Researcher: The site on this bacterial cytoplasmic protein is mostly loops, where acidic side chains and exposed backbone lie beside hydrophobic groups. A nanobody has to cover the greasy parts while compensating the polar ones for the water they lose.

The target, possibly one domain of the protein, is: MAHSTETLQEAHQYSSHHRDSIESSDLCGCFHCVTTFRCDEIKEWTDGESTALCPYCGIDAVLGDVDVPDLSVDFLTAMQEYWF

The starting nanobody is: EVQLVESGGRLVRTGGSLRLSCAASGSIFSIYTMGWFRQAPGKEREVVALIYTSDGKTWHADFVKGRFTISRDNAKNTVYLQMNSLKPEDTAVYYCAAFDTLARRSYWGQGTQVTVSS

Backbone model:
Amino acid sequence: MAHSTETLQEAHQYSSHHRDSIESSDLCGCFHCVTTFRCDEIKEWTDGESTALCPYCGIDAVLGDVDVPDLSVDFLTAMQEYWF
Amino acid sequence: EVQLVESGGRLVRTGGSLRLSCAASGSIFSIYTMGWFRQAPGKEREVVALIYTSDGKTWHADFVKGRFTISRDNAKNTVYLQMNSLKPEDTAVYYCAAFDTLARRSYWGQGTQVTVSS
């Protein structure tokens, strides 16, 4: 079992108010549409410019690899299934 | 529970305008995002526009920028999609959606058909 409930819940904490971490990350991932992208593809922010919006689906479900090193398709899919 | 009721979908001509409405009711205090998705026959559902409760910011997909505008009437808990310069490719069933952080739930309306004729 690669992804426990605790792991999925812990990772979710890093999906908002995370601008410094996102801007320090090489890879970001969205767990709504299960896409990965570079942080410089992020065009818009919410929560007073502190929370990234996915450049592809607009949902504020973005994680950066500084906070969440495993942004694999398997992990993002598990997050999608748990949260959406 | 949150209930979403869409209205306003109709047949319109190319270049025309249409306004969709989505009335939200129920336990809406934990909804963090509302928006519009659309699905044409044989295609995957795609996001059209979103509005965020925290700061009222809006987001629009590139294929509708400049033509569609999402807005919200807080007093009525109603979200609107103003659709201008309509094209045949905008033909789809349009769904209202709401996302709830506390319930870990997505809520969807039953959809309203928009048909754009040449």

Modeller: All structures and effects here come from comparing computed models of the interface, not from measurement. Numbering is sequential along each chain and follows no antibody scheme. Each candidate is built on the reference, the best design so far, and replaces it only by doing better.

Researcher: The binder's Tyr32, in CDR1, rests against target Asp60, while Thr101 in CDR3 has no steady partner. Tell me whether Tyr32 to Thr with Thr101 to Val affects binding.

Modeller: It seems to: predicted binding weakens, and no reliable pose emerges. Lost packing on Asp60 may matter, but the two changes cannot be separated.

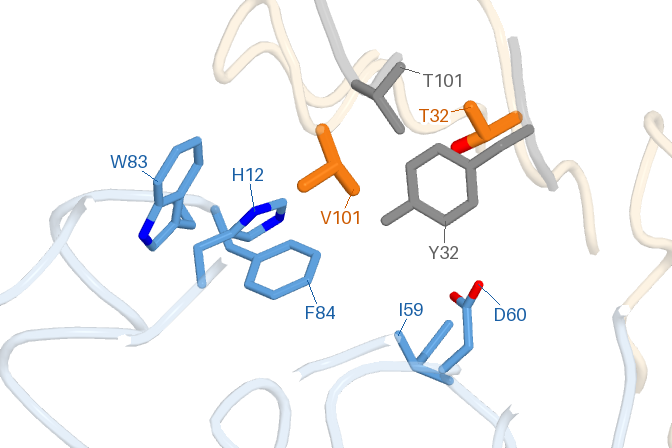
Tyr32 to Thr and Thr101 to Val, with old side chains gray, new ones orange, and target residues including Asp60 and Trp83 blue. In every panel, a dashed line is a polar contact in that particular model; the text follows the consensus of the predictions, so the two can differ.

Researcher: In the binder's CDR2, Tyr52 touches target Leu53 and hydrogen-bonds to the Gly58 backbone. Binder Asp55 bonds to target Thr46 and the Asp47 backbone. Does Tyr52 to Arg with Asp55 to Asn weaken the interaction?

Modeller: Yes, the predicted interaction is far weaker, and the binder cannot be placed with confidence. Either change could disrupt those hydrogen bonds.

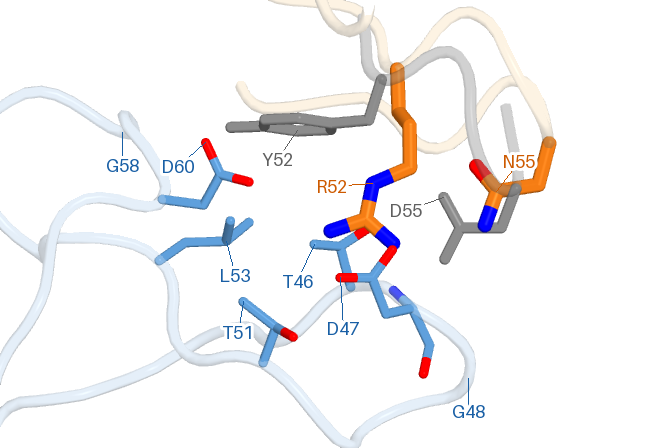
Tyr52 to Arg and Asp55 to Asn, overlaid on the earlier pose near target Thr46, Asp47 and Gly58.

Researcher: The binder's Trp59, in CDR2, lies across target Tyr56, Cys57 and Gly58, and its Tyr32 meets target Asp60. Does Tyr32 to Arg with Trp59 to Val improve binding?

Modeller: Yes, predicted binding improves, and this becomes the reference. Arg32 forms salt bridges with target Asp47 and Asp60, while Val59 only grazes Leu53 and Gly58. Binder Tyr52 gains packing and a backbone hydrogen bond at target Asp60, and binder Asp55 gains a bond to the Gly48 backbone. Charge pairing is a plausible cause, though this candidate isolates neither change.

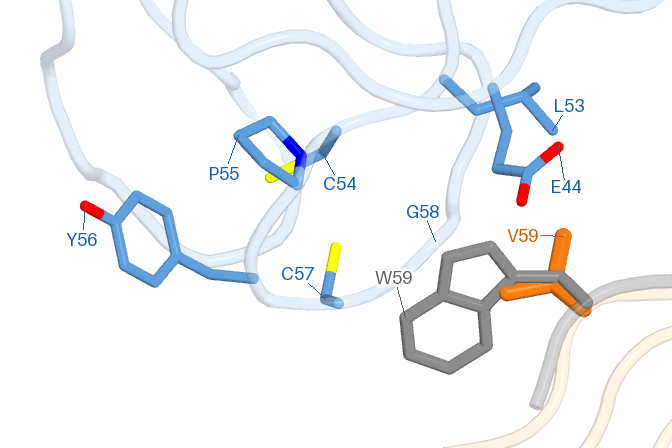
Trp59 to Val beside target Leu53, Tyr56, Cys57 and Gly58.

Researcher: Binder Arg32 now pairs with target Asp47 and Asp60. Compared with the reference, does Arg32 to Tyr improve binding?

Modeller: No, predicted binding declines sharply, with no dependable pose. Val59 stays in place, so this isolates the arginine's value, probably its charge.

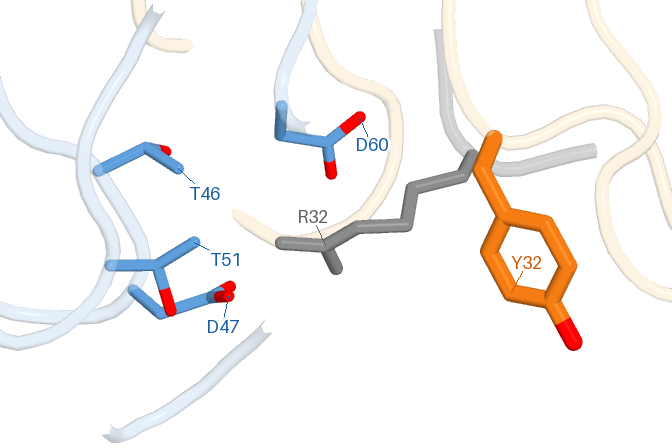
Arg32 to Tyr near target Asp47 and Asp60.

Researcher: Binder Thr101 just brushes target His12 and Trp83. Should I prioritize Thr101 to Arg?

Modeller: No, deprioritize it; expected binding falls steeply. The pose is uncertain, and a long, charged side chain may simply not fit there.

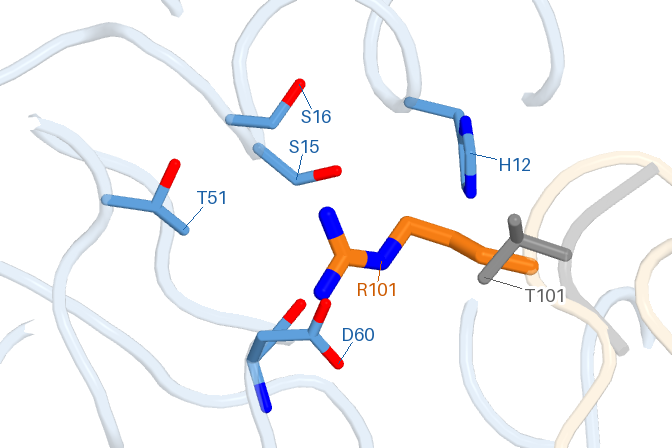
Thr101 to Arg, overlaid on the earlier pose near target His12, Ser15 and Ser16.

Researcher: Binder Tyr52 nestles against target Thr46, Leu53 and Asp60, bonding to the backbone of Gly58 and Asp60. After Tyr52 to Arg, does binding go down?

Modeller: Yes, it goes far down in the prediction, leaving no clear pose. Despite the acids nearby, a flexible cation apparently cannot replace the ring and its hydroxyl.

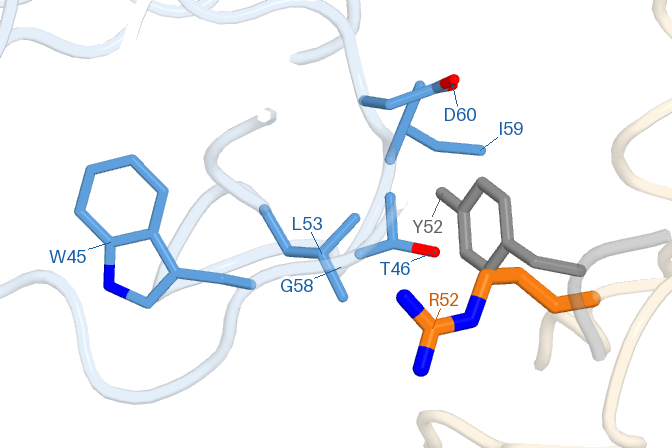
Tyr52 to Arg among target Thr46, Leu53, Gly58 and Asp60.

Researcher: Tell me whether Arg32 to Ser, at the binder position bridging target Asp47 and Asp60, affects binding.

Modeller: It seems to: modelled binding weakens greatly. Ser32 makes no lasting contact with the target, presumably because it is short and uncharged.

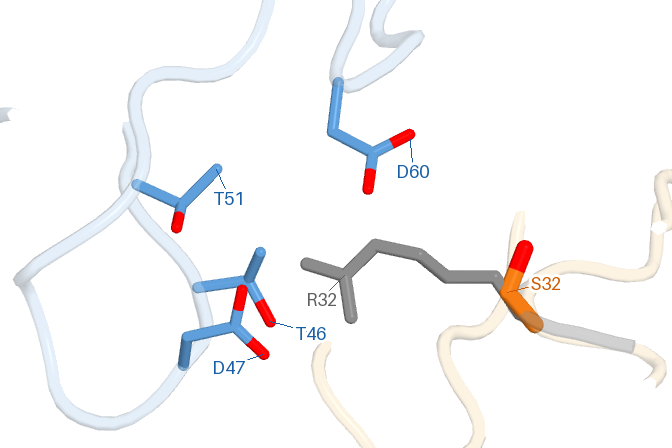
Arg32 to Ser near target Asp47 and Asp60.

Researcher: Binder Asp55 hydrogen-bonds to target Thr46 and the backbone of Asp47 and Gly48. Does Asp55 to Ser weaken the interaction?

Modeller: Yes, the computed interaction weakens severely, and no trustworthy pose remains. A carboxylate can accept several hydrogen bonds at once, an arrangement that serine probably cannot reproduce.

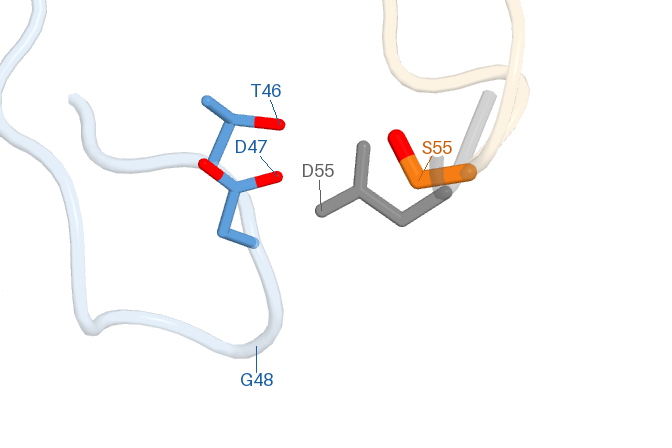
Asp55 to Ser, overlaid on the earlier pose beside target Thr46, Asp47 and Gly48.

Researcher: Binder Tyr52 combines ring packing with bonds to the target backbone at Gly58 and Asp60. Does Tyr52 to Phe improve binding?

Modeller: No, it makes predicted binding much worse, with no convincing pose. Only the hydroxyl is removed, which suggests that its hydrogen bonds are central.

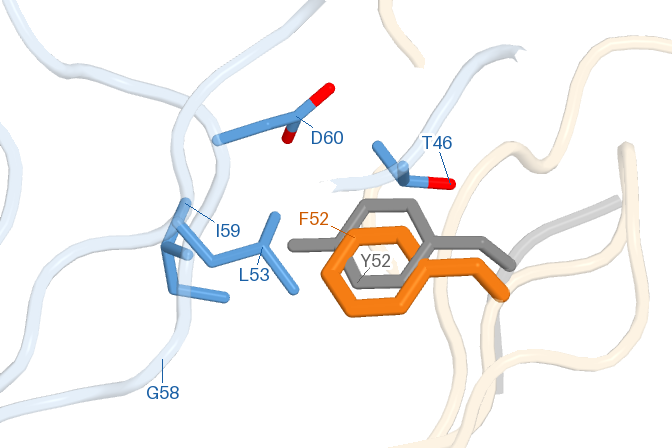
Tyr52 to Phe beside target Leu53, Gly58 and Asp60.

Researcher: The binder's Lys57, in CDR2, lies against target Glu44 and Thr46 and forms a salt bridge with the glutamate. Does the Lys57 to Tyr version bind better than the reference?

Modeller: No, predicted binding declines a great deal, and the placement becomes unreliable. The lost charge or the bulky ring could be responsible; this candidate cannot say which.

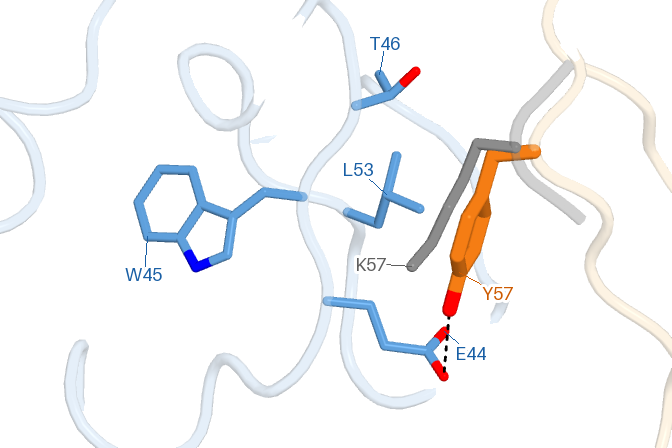
Lys57 to Tyr near target Glu44, Trp45 and Thr46.

Researcher: Should I prioritize Arg32 to Leu, where the binder meets target Asp47 and Asp60?

Modeller: No, expected binding falls heavily, with no settled pose. Hydrophobic bulk seems a poor substitute for a positive charge beside these carboxylates.

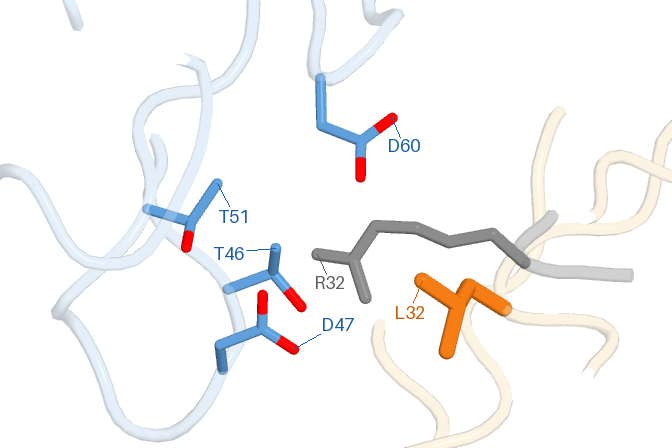
Arg32 to Leu near target Asp47 and Asp60.

Researcher: The binder's Phe99, in CDR3, sits against target Ile59 and Phe84. After Phe99 to Asp, does binding go down?

Modeller: Yes, predicted binding goes down. The binder adopts a different pose, with Asp99 against target Val73. The original hydrophobic patch probably disfavors a buried charge.

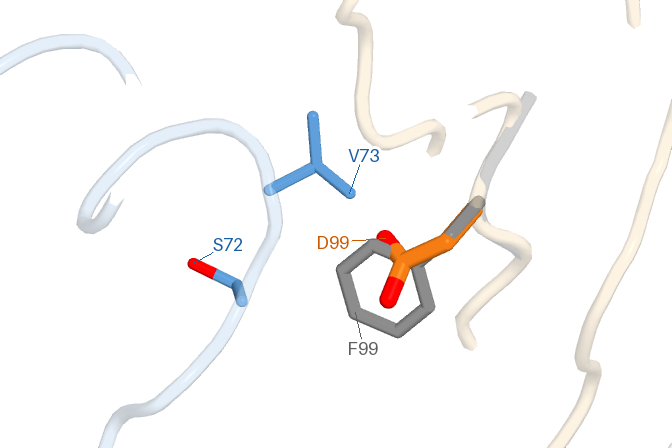
Phe99 to Asp near target Ser72 and Val73, with the old binder overlaid on the new pose.

Researcher: In CDR2, binder Ser54 hydrogen-bonds to target Asp47, while Asp55 holds the target loop from Thr46 to Gly48. Tell me whether Ser54 to Tyr with Asp55 to Gln affects binding.

Modeller: It seems to: computed binding is far weaker, and the pose is unresolved. Larger side chains may spoil the close polar fit, though neither can be blamed alone.

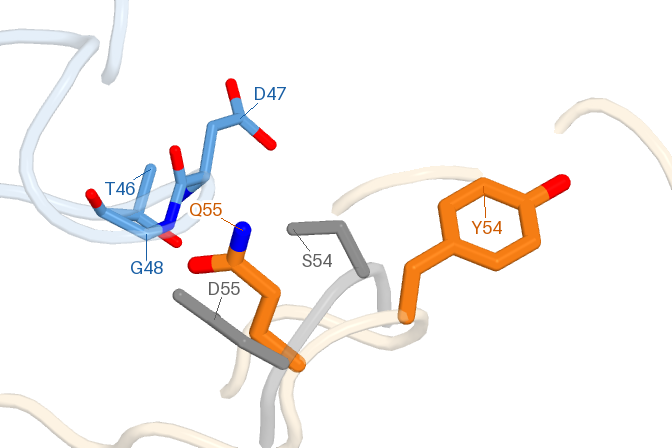
Ser54 to Tyr and Asp55 to Gln, overlaid on the earlier pose beside target Thr46, Asp47 and Gly48.

Researcher: Binder Arg32 and Ser54 both engage target Asp47, and the arginine also reaches Asp60. Does Arg32 to Thr with Ser54 to Leu weaken the interaction?

Modeller: Yes, the predicted loss is large, with no reliable pose. Other replacements of Arg32 are very costly on their own, so this says little about Leu54.

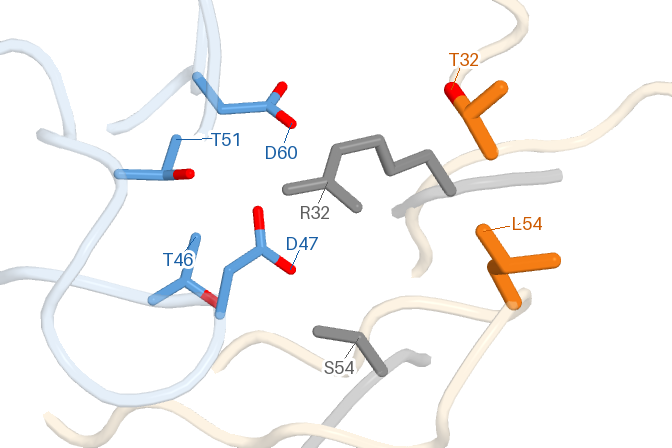
Arg32 to Thr and Ser54 to Leu near target Asp47 and Asp60.

Researcher: Binder Val59 lightly touches target Leu53 and Gly58. Does Val59 to Trp improve binding?

Modeller: Yes, predicted binding improves greatly, making this the reference. Trp59 again covers target Tyr56, Cys57 and Gly58, and the binder's framework Lys65 regains a salt bridge with target Glu44. The broad indole likely covers surface that valine cannot reach. The earlier paired change thus appears to have succeeded through Arg32 and despite Val59.

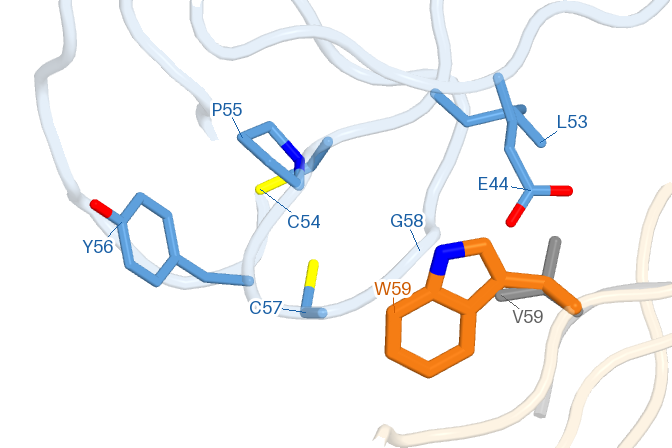
Val59 to Trp beside target Tyr56, Cys57 and Gly58.

Researcher: Binder Tyr52 still contacts target Thr46, Leu53, Gly58 and Asp60. Against this reference, does Tyr52 to Leu improve binding?

Modeller: No, modelled binding declines drastically, without a credible pose. Leucine lacks both the flat ring and the hydroxyl, and Trp59 apparently cannot compensate.

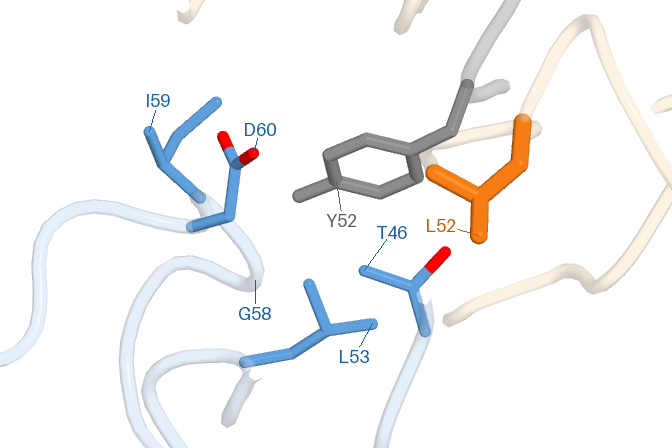
Tyr52 to Leu among target Thr46, Leu53, Gly58 and Asp60.

Researcher: Binder Lys57 still touches target Thr46 and pairs with Glu44. Should I prioritize Lys57 to Thr?

Modeller: Yes, prioritize it; predicted binding rises, and this becomes the reference. Thr57 rests on Thr46 and gives up the salt bridge, so the contacts do not readily explain the gain. A compact side chain may fit better, which would make bulk the likelier problem with tyrosine here.

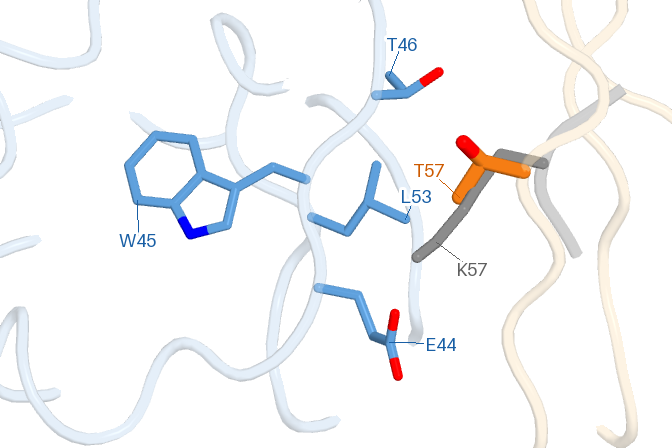
Lys57 to Thr near target Glu44 and Thr46.

Researcher: Binder Ser54 now bonds to target Thr46 and Asp47, and binder Asp55 to Thr46 and the backbone of Asp47 and Gly48. After Ser54 to Leu with Asp55 to Gly, does binding go down?

Modeller: Yes, predicted binding drops sharply, and the pose is in doubt. Both positions lose their side-chain hydrogen bonding, though losing Asp55 alone could account for the result.

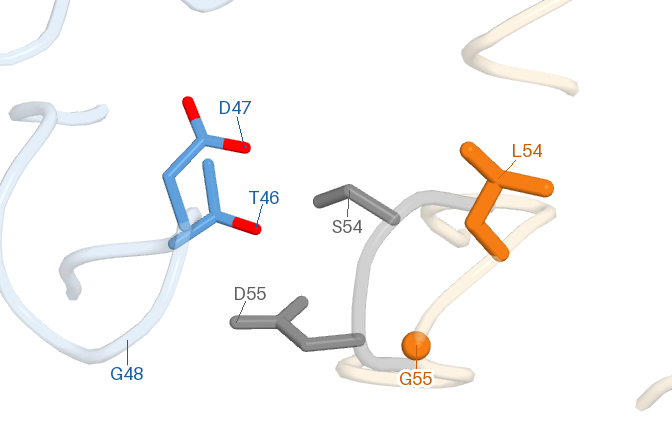
Ser54 to Leu and Asp55 to Gly, overlaid on the earlier pose beside target Thr46, Asp47 and Gly48.

Researcher: Which design is best overall?

Modeller: The one carrying Tyr32 to Arg and Lys57 to Thr, with the original Trp59 restored. Its interface is modelled with confidence, and it is predicted to bind far better than the start.

Its sequence is: EVQLVESGGRLVRTGGSLRLSCAASGSIFSIRTMGWFRQAPGKEREVVALIYTSDGTTWHADFVKGRFTISRDNAKNTVYLQMNSLKPEDTAVYYCAAFDTLARRSYWGQGTQVTVSS

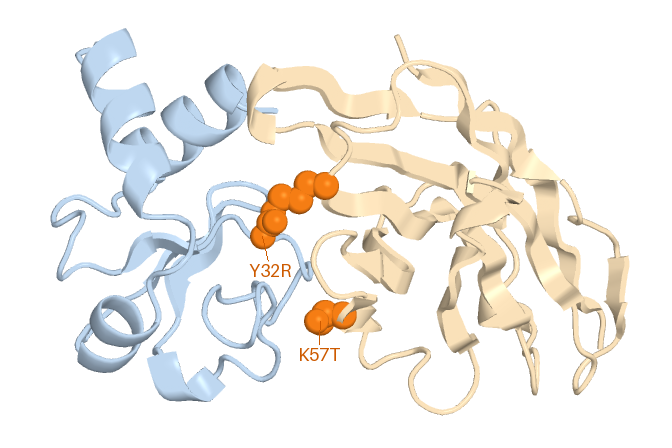
The whole final complex, with the target pale blue, the binder pale orange, and the changed side chains Arg32 and Thr57 as orange spheres.

Researcher: What does this target want from a binder?

Modeller: The predictions favor arginine at binder position 32, pairing with target Asp47 and Asp60. In CDR2 they favor Tyr52 with its hydroxyl on the target backbone, Asp55 gripping the loop from Thr46 to Gly48, a compact threonine at 57, and a broad tryptophan at 59. In CDR3, Phe99 suits the hydrophobic patch of target Ile59 and Phe84. Binder Ser54 adds hydrogen bonds, but no candidate changes it alone.

They disfavor neutral replacements for Arg32, even conservative substitution of Tyr52, giving up the Asp55 carboxylate, an aromatic ring at 57, a small side chain at 59 and an acid at 99. Nor do they reward positive charge everywhere on this acidic site: arginine helps at 32, where it has carboxylate partners, but is strongly disfavored at 52 and 101.